The binder covered a surface of loops and a short helix on an RNA-binding S4 domain-containing protein from Sphingomonas, where exposed backbone and nonpolar side chains lay among charged residues. The binder was a nanobody (VHH), and both chains were numbered sequentially, without an antibody numbering scheme. All structures and outcomes were computed rather than measured, so experiments might disagree.

Target sequence: MADTTLRLDQFLCFARFARTRSIAQALIGEGHIRLDGRAIHKSSAQVKVGSVLGLPVGGQVRVVRVEAIPDRRGPAPEAQACYRDLV

Starting nanobody: QVQLQESGGGLVQAGGSLRLSCAASGRTVSSLTVGWFRQAPGKEREFVAAVRRRGDTTYYADSVKGRFTISRDNAKNTVFLQMNSLKPEDTAVYYCAGSYILAGITSSKVYFYWGKGTQVTVSS

Here is the predicted structure of the unmutated complex.
Amino acid sequence: MADTTLRLDQFLCFARFARTRSIAQALIGEGHIRLDGRAIHKSSAQVKVGSVLGLPVGGQVRVVRVEAIPDRRGPAPEAQACYRDLV
Amino acid sequence: QVQLQESGGGLVQAGGSLRLSCAASGRTVSSLTVGWFRQAPGKEREFVAAVRRRGDTTYYADSVKGRFTISRDNAKNTVFLQMNSLKPEDTAVYYCAGSYILAGITSSKVYFYWGKGTQVTVSS
């Protein structure tokens, strides 16, 4: 089946790693985000179930696996269900 | 708050049919990915079928493909699960669940609105 994907900037916002899409785009543009082990500067990079993200959080790096593709920025429990921490 | 209520469960002989209903309140059912899960005694809850929001793509567990059909009726604010050619191993409590996700919909962990369940018993 064709995989549903979501833009990286949208995923970061909807999963609550960034408060707004503009903040997500800034993080991506500055090279702070890794997707499947690569630094990514393109906000339109596609995220799917199984994607692995490296994210800066408070001076630390979180590594998460995408478990679901959300369709909105919902409450924190919905956002948290979309990923699983790997480290 | 979204509330989901299942109905249509009961006792049926093997080979028979049942139609389960999942009525939504608090939000339109069209705004949700709706899944059906079931749990037999002593077993973990398992995915049965889902209909995705946006485009109404349907998904089925291999064990029910060809026998069960999920559908959405927005006018009735209800999702149906038509269960045909029922087998004793289909005996379980069936739960309706809702979510706003578009992918990863076979995992119960991504559903946040759950009905109370309806018993389906298939006798041989």

At the start, the binder's CDR3 loop formed backbone-to-backbone hydrogen bonds from Tyr100 to target Asp71, and from Leu102 and Ala103 to target Ile69. Binder Phe112 rested on the target helix at Pro77, Glu78 and Ala81. In CDR2, Arg52 hydrogen-bonded to target Thr4, while Arg53 and Arg54 formed salt bridges with target Asp71. Each variant was made by replacing binder residues in the running best.

## Variant 1: position 53

The replacement p.Arg53Gly scored far above the starting design and became the running best. Arginine had lain against target Asp71 and paired with its charge, whereas glycine made no stable contact. Losing a salt bridge did not explain the gain; possibly the long side chain had strained CDR2 or crowded the similarly charged binder Arg54.

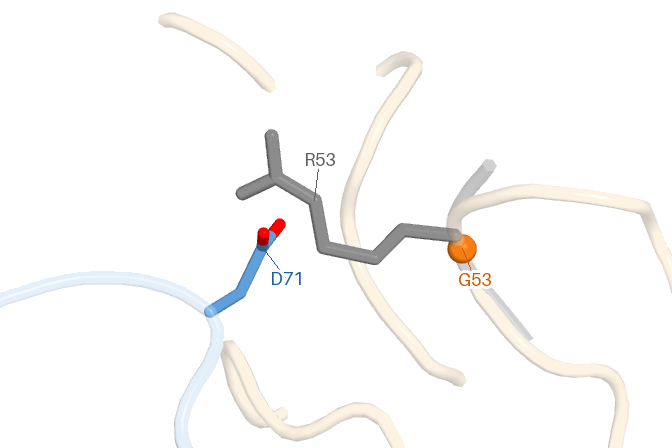
The p.Arg53Gly site beside target Asp71, with the old side chain in gray, the new residue in orange and the target in blue. Each close-up shows one of several predicted models, with close polar atoms joined by dashes; only those that persist from model to model count as bonds in the text.

## Variant 2: position 110

With p.Val110Ile, the design ranked worse than the running best and was set aside. Valine had rested against target Ala81, but isoleucine only grazed Ala68 and Ala81. Although binder Ala103 gained contact with target Thr4, the larger branched side chain apparently fitted less well.

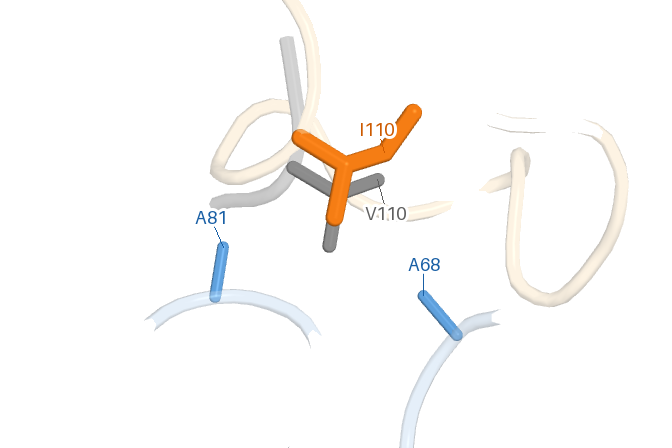
The p.Val110Ile site with target Ala68 and Ala81.

## Variant 3: positions 102 and 110

The pair p.Leu102Ala/p.Val110Phe was far less likely to bind, by the model, and was dropped. Leucine had covered target Thr4 and Asp71, and valine had met Ala81, but the variant could not be placed reliably on the target. Alanine may have left too little nonpolar bulk beside the backbone bond to target Ile69, although neither replacement was isolated.

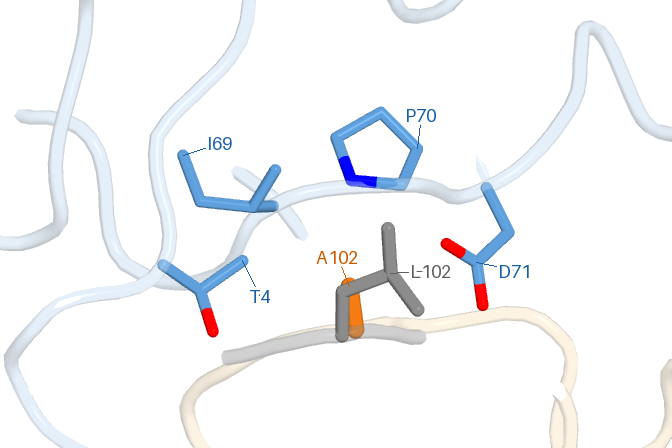
The p.Leu102Ala site with target Thr4, Ile69, Pro70 and Asp71.

## Variant 4: positions 54, 102 and 103

Combining p.Arg54Gln/p.Leu102Arg/p.Ala103Lys gave a design far inferior by the score, leaving the running best unchanged. No dependable binding arrangement emerged. Glutamine removed the charge that had paired with target Asp71, while long cationic chains replaced nonpolar residues lying against target Thr4, Ile69 and Asp71. Lost attraction, crowding or charge burial could each have contributed.

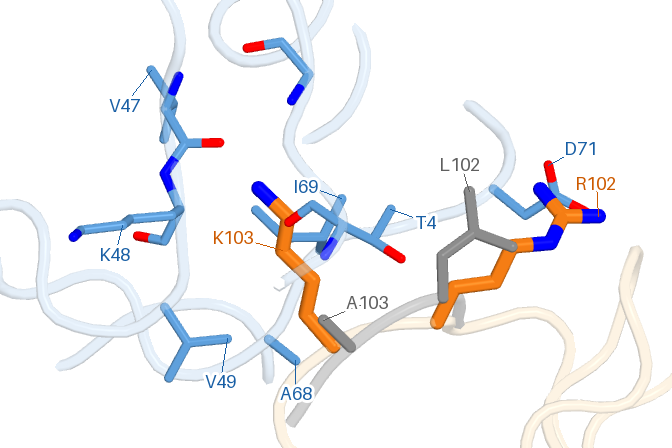
The replacements p.Leu102Arg/p.Ala103Lys, overlaid on the earlier design's pose, near target Thr4, Leu6, Val49, Ile69 and Asp71.

## Variant 5: positions 57, 108 and 110

The variant p.Thr57Ser/p.Ser108Glu/p.Val110Phe scored below the running best and was not kept. Positions 57 and 108 made no lasting target contact before or after. Phenylalanine reached target Glu67 and Ala68 as well as Ala81. Binder Ile101 gained target Cys82, and contact with target Thr4 passed from binder Leu102 to Ala103. The broader packing did not account for the decline.

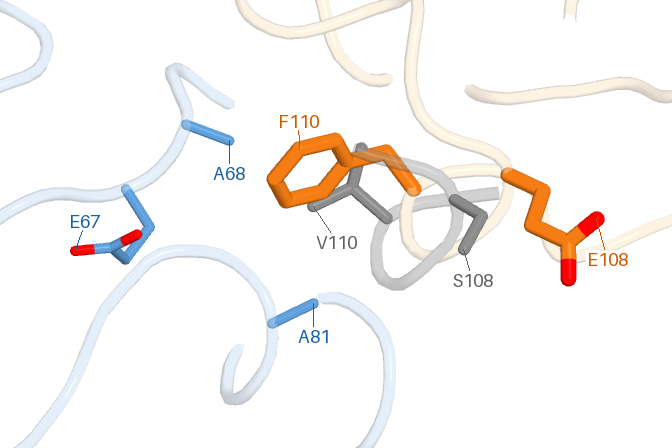
The replacements p.Ser108Glu/p.Val110Phe with target Glu67, Ala68 and Ala81.

## Variant 6: positions 101 and 102

The pair p.Ile101Phe/p.Leu102Phe ranked better, and both replacements were carried forward. Ile101 had only skimmed target Ile69, Pro70 and Asp71. Phe101 lay against Ala68, Ile69 and Pro70 in the target loop and Glu78, Ala81 and Cys82 in the helix.

Binder Phe102 kept the backbone bond to target Ile69 and leucine's contacts with Thr4 and Asp71, adding packing against Thr5, Leu6, Ile69 and Pro70. Binder Arg54 lost its packing against target Asp71. The broad rings probably filled the surface on either side of the target loop more completely, though their separate contributions were not resolved here.

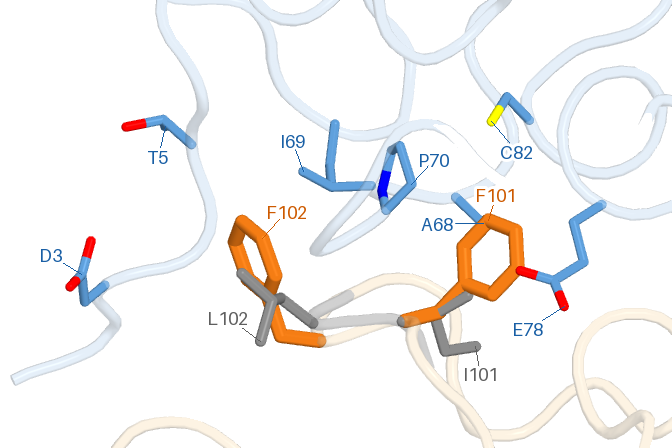
The replacements p.Ile101Phe/p.Leu102Phe with target Asp3, Thr5, Ala68, Ile69, Pro70, Glu78 and Cys82.

## Variant 7: positions 55, 101 and 102

Introducing p.Gly55Ser/p.Phe101Ile/p.Phe102Ala produced a design that scored far below the running best and was discarded. Position 55 still had no stable contact. Ile101 retained target Ala68 and Ile69 but lost Pro70 and the helix, while Ala102 kept only target Thr4 and the backbone bond to Ile69.

Binder Phe112 also lost target Ala81, binder Val110 gained target Glu67 and Ala68, and binder Arg27 approached the like charge of target Arg72. Removal of both rings was a plausible cause of the drop.

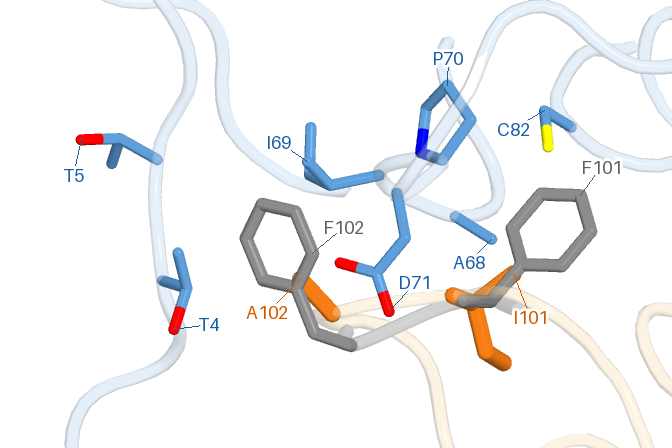
The replacements p.Phe101Ile/p.Phe102Ala with target Thr4, Thr5, Ala68 to Asp71 and Cys82.

## Variant 8: positions 102, 103 and 112

By the model, p.Phe102Ala/p.Ala103Asn/p.Phe112Tyr was far less likely to bind, so the running best stood. The variant's position on the target was uncertain. It lacked the ring spanning two target loops and added polar groups where Ala103 had met target Thr4 and Ile69 and where Phe112 had met the helix. Any of these changes might have disturbed packing.

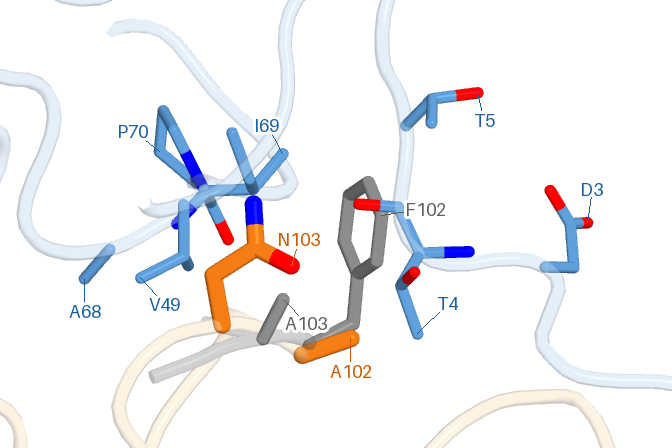
The replacements p.Phe102Ala/p.Ala103Asn, overlaid on the earlier design's pose, near target Thr4, Val49, Ile69 and Pro70.

## Variant 9: positions 53, 107 and 109

The combination p.Gly53Val/p.Ser107Gly/p.Lys109Arg was superior by the score and became the running best. Val53 lightly touched target Asp71, where glycine had made no stable contact, and position 107 remained unengaged. Arg109 settled against target Ala81, which lysine had only brushed, despite lying near the positive target Arg84. Added packing may have outweighed that repulsion, but no single replacement could be credited.

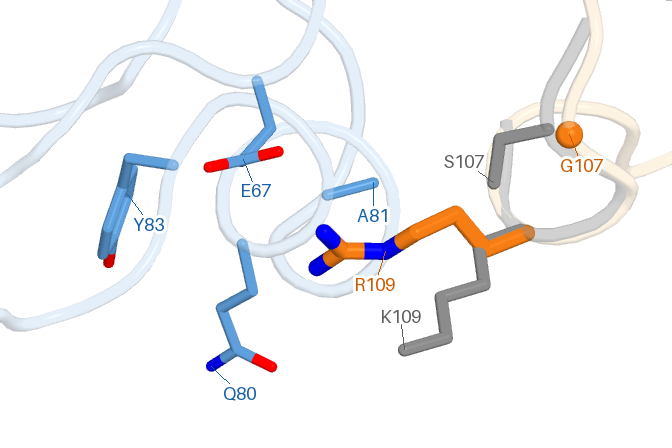
The replacements p.Ser107Gly/p.Lys109Arg with target Glu67, Gln80, Ala81 and Tyr83.

## Variant 10: position 52

The single replacement p.Arg52Tyr ranked far worse and was rejected. In the running best, Arg52 formed a salt bridge with target Asp3 and a hydrogen bond to its backbone. With tyrosine, no convincing complex was predicted, plausibly because a neutral ring could not reproduce that charged attachment.

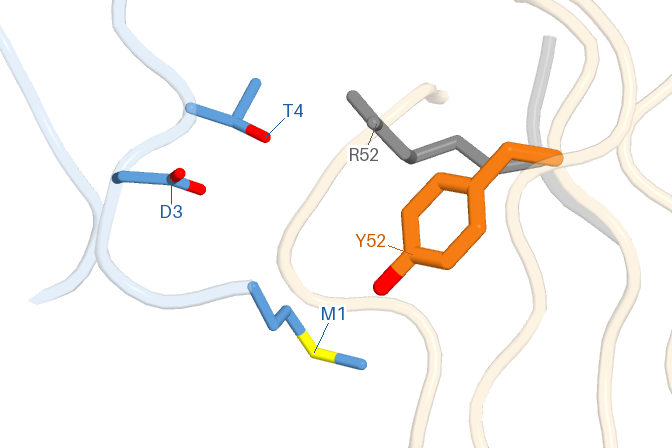
The p.Arg52Tyr site with target Met1, Asp3 and Thr4.

## Variant 11: position 102

On its own, p.Phe102Ala scored below the running best and was not retained. The ring had covered target Asp3 to Leu6 and Ile69 to Asp71; alanine kept only the Thr4 contact and the backbone bond to Ile69. Binder Arg52 also shifted its hydrogen bond from the backbone of target Asp3 to Thr4. The ring therefore appeared useful, though not essential for positioning this design.

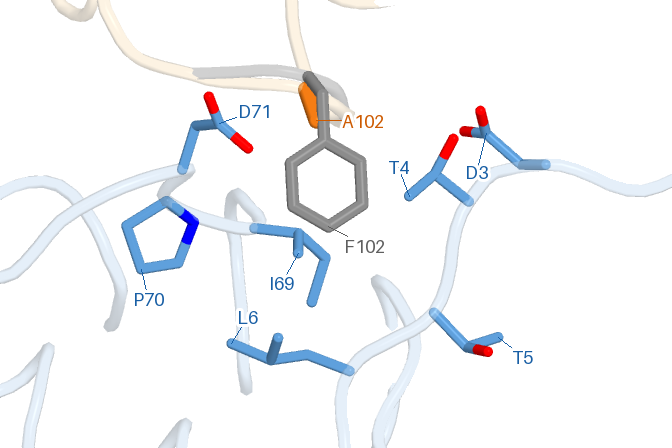
The p.Phe102Ala site with target Asp3 to Leu6 and Ile69 to Asp71.

## Variant 12: position 52

A design carrying p.Arg52Gly was far inferior by the score and was set aside. Glycine removed the side chain that had held target Asp3, and no reliable placement remained. Because a large and a minimal neutral residue had fared alike, arginine's charge and hydrogen bonding probably mattered more than bulk.

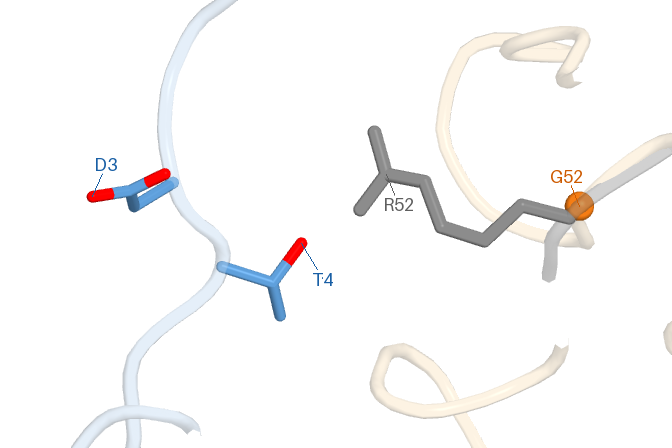
The p.Arg52Gly site with target Asp3 and Thr4.

## Variant 13: positions 101 and 103

With p.Phe101Ile/p.Ala103Ser, the nanobody was far less likely to bind, by the model, and neither replacement was kept. Its binding geometry was unresolved. Isoleucine removed the ring bridging the target loop and helix, while serine added a hydroxyl where alanine had met target Thr4 and Ile69. Earlier designs had docked with Ile101, which cast suspicion on serine or the combination without settling the cause.

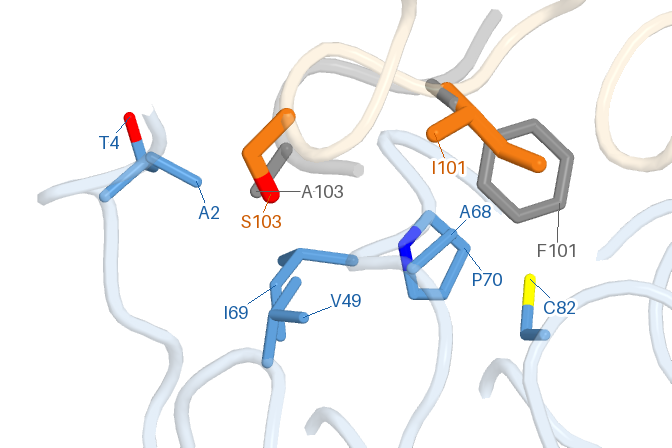
The replacements p.Phe101Ile/p.Ala103Ser with target Thr4, Val49, Ala68, Ile69, Pro70 and Cys82.

## Variant 14: positions 54, 101 and 103

The variant p.Arg54His/p.Phe101Ile/p.Ala103Trp ranked far worse, and the running best was retained. No trustworthy arrangement was found. Histidine, being mostly neutral, was unlikely to preserve the salt bridge to target Asp71, and the ring reaching the helix was again absent. Tryptophan may also have been too large for alanine's place beside target Thr4 and Ile69.

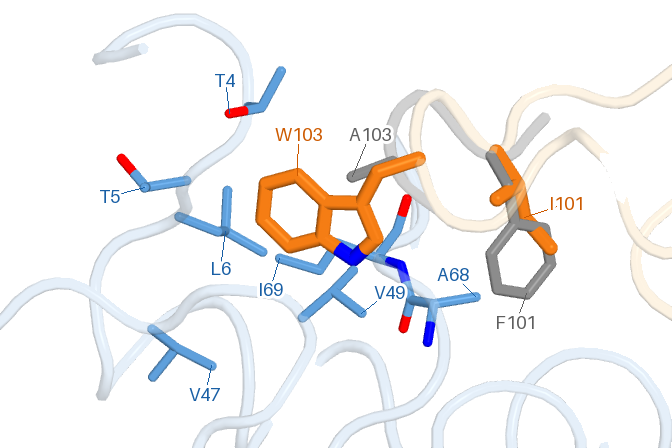
The replacements p.Phe101Ile/p.Ala103Trp, overlaid on the earlier design's pose, near target Thr4, Leu6, Val47, Val49 and Ile69.

## Variant 15: positions 54 and 103

Together, p.Arg54Gly/p.Ala103Asp scored far below the running best and were dropped. The complex was again poorly defined. Glycine removed the salt bridge to target Asp71, and aspartate put a carboxylate where a methyl group had met target Thr4 and Ile69. Both made the binder more negative, probably a poor match for a site bearing several acidic residues.

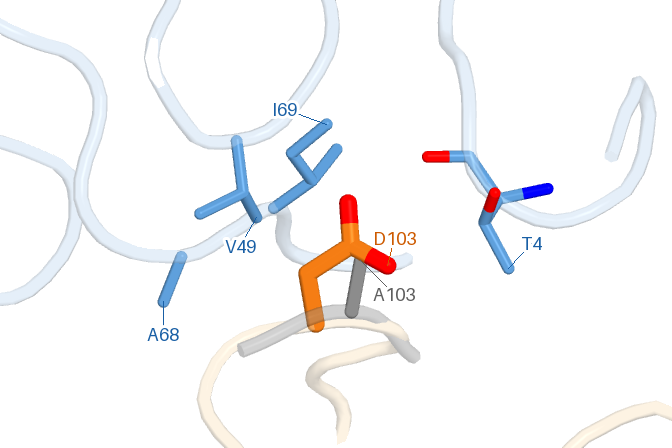
The replacement p.Ala103Asp, overlaid on the earlier design's pose, near target Thr4, Val49, Ala68 and Ile69.

## Variant 16: position 102

The replacement p.Phe102Asp was far inferior by the score and was discarded. The ring spanning both target loops was gone and, unlike alanine in the same background, aspartate left no credible placement. This suggested a cost beyond lost packing, perhaps from burying a negative charge near target Asp3 and Asp71.

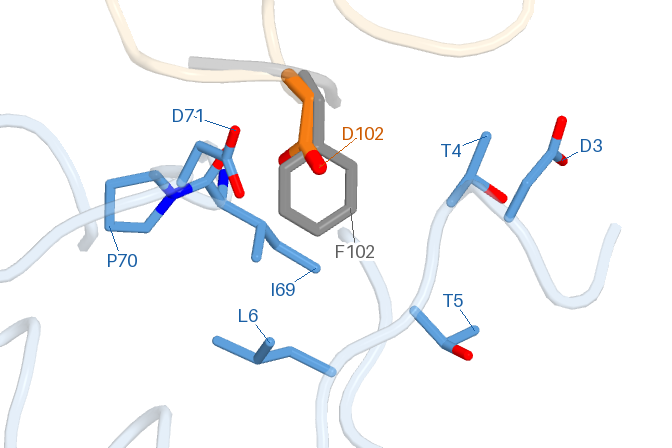
The p.Phe102Asp site with target Asp3 to Leu6 and Ile69 to Asp71.

## Variant 17: positions 100 and 113

The pair p.Tyr100Gln/p.Tyr113Phe ranked worse and was not adopted. Gln100 preserved tyrosine's backbone bond to target Asp71 and its packing against Arg72. Tyr113 had grazed target Arg72 and Glu78, whereas Phe113, lacking the hydroxyl, made no persistent contact. These small differences did not clearly explain the result.

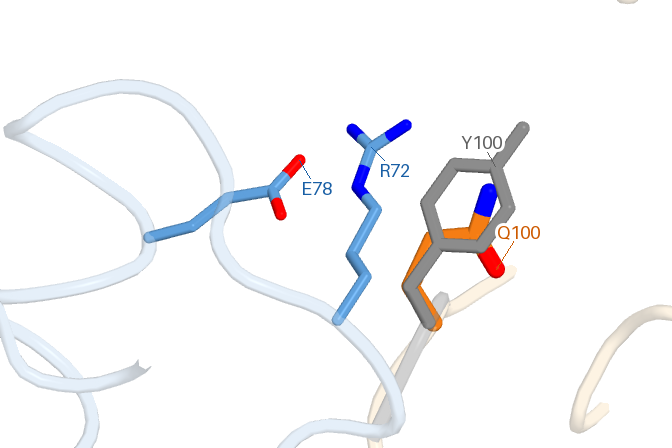
The p.Tyr100Gln site with target Arg72 and Glu78.

## The resulting design and the target's preferences

The best design overall was variant 9: QVQLQESGGGLVQAGGSLRLSCAASGRTVSSLTVGWFRQAPGKEREFVAAVRVRGDTTYYADSVKGRFTISRDNAKNTVFLQMNSLKPEDTAVYYCAGSYFFAGITGSRVYFYWGKGTQVTVSS

It carried p.Arg53Val/p.Ile101Phe/p.Leu102Phe/p.Ser107Gly/p.Lys109Arg relative to the starting nanobody, ranked far better than that design, and had a confidently predicted interface.

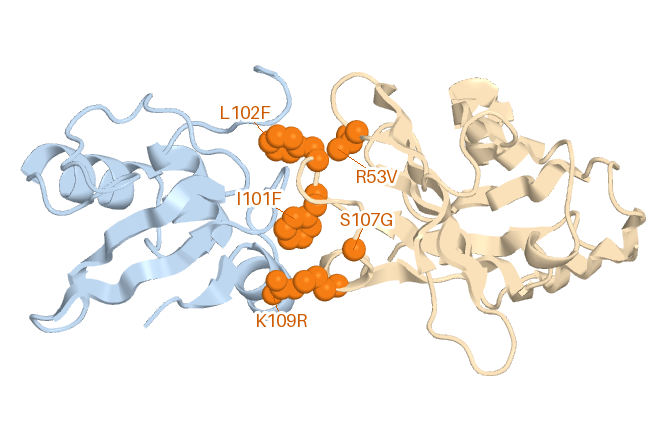
The whole final complex, with the target in pale blue, the binder in pale orange and side chains differing from the start as orange spheres.

The predictions favored a CDR3 whose backbone paired with target Ile69 and Asp71 through binder positions 100, 102 and 103. Aromatic rings surrounded this pairing: Phe101 bridged the target loop and helix, Phe102 spanned two loops, and Phe112 rested on the helix, as did Arg109. In CDR2, they favored Arg52 against target Asp3, and glycine or valine over arginine at position 53. A small nonpolar Ala103 and a positive Arg54 facing target Asp71 also appeared preferable, although both were only replaced in combinations.

The predictions argued against removing binder Arg52, shrinking the rings at 101 and 102, placing negative charge at 102, or enlarging Val110. Less directly, they also disfavored polar, charged or bulky side chains at binder position 103.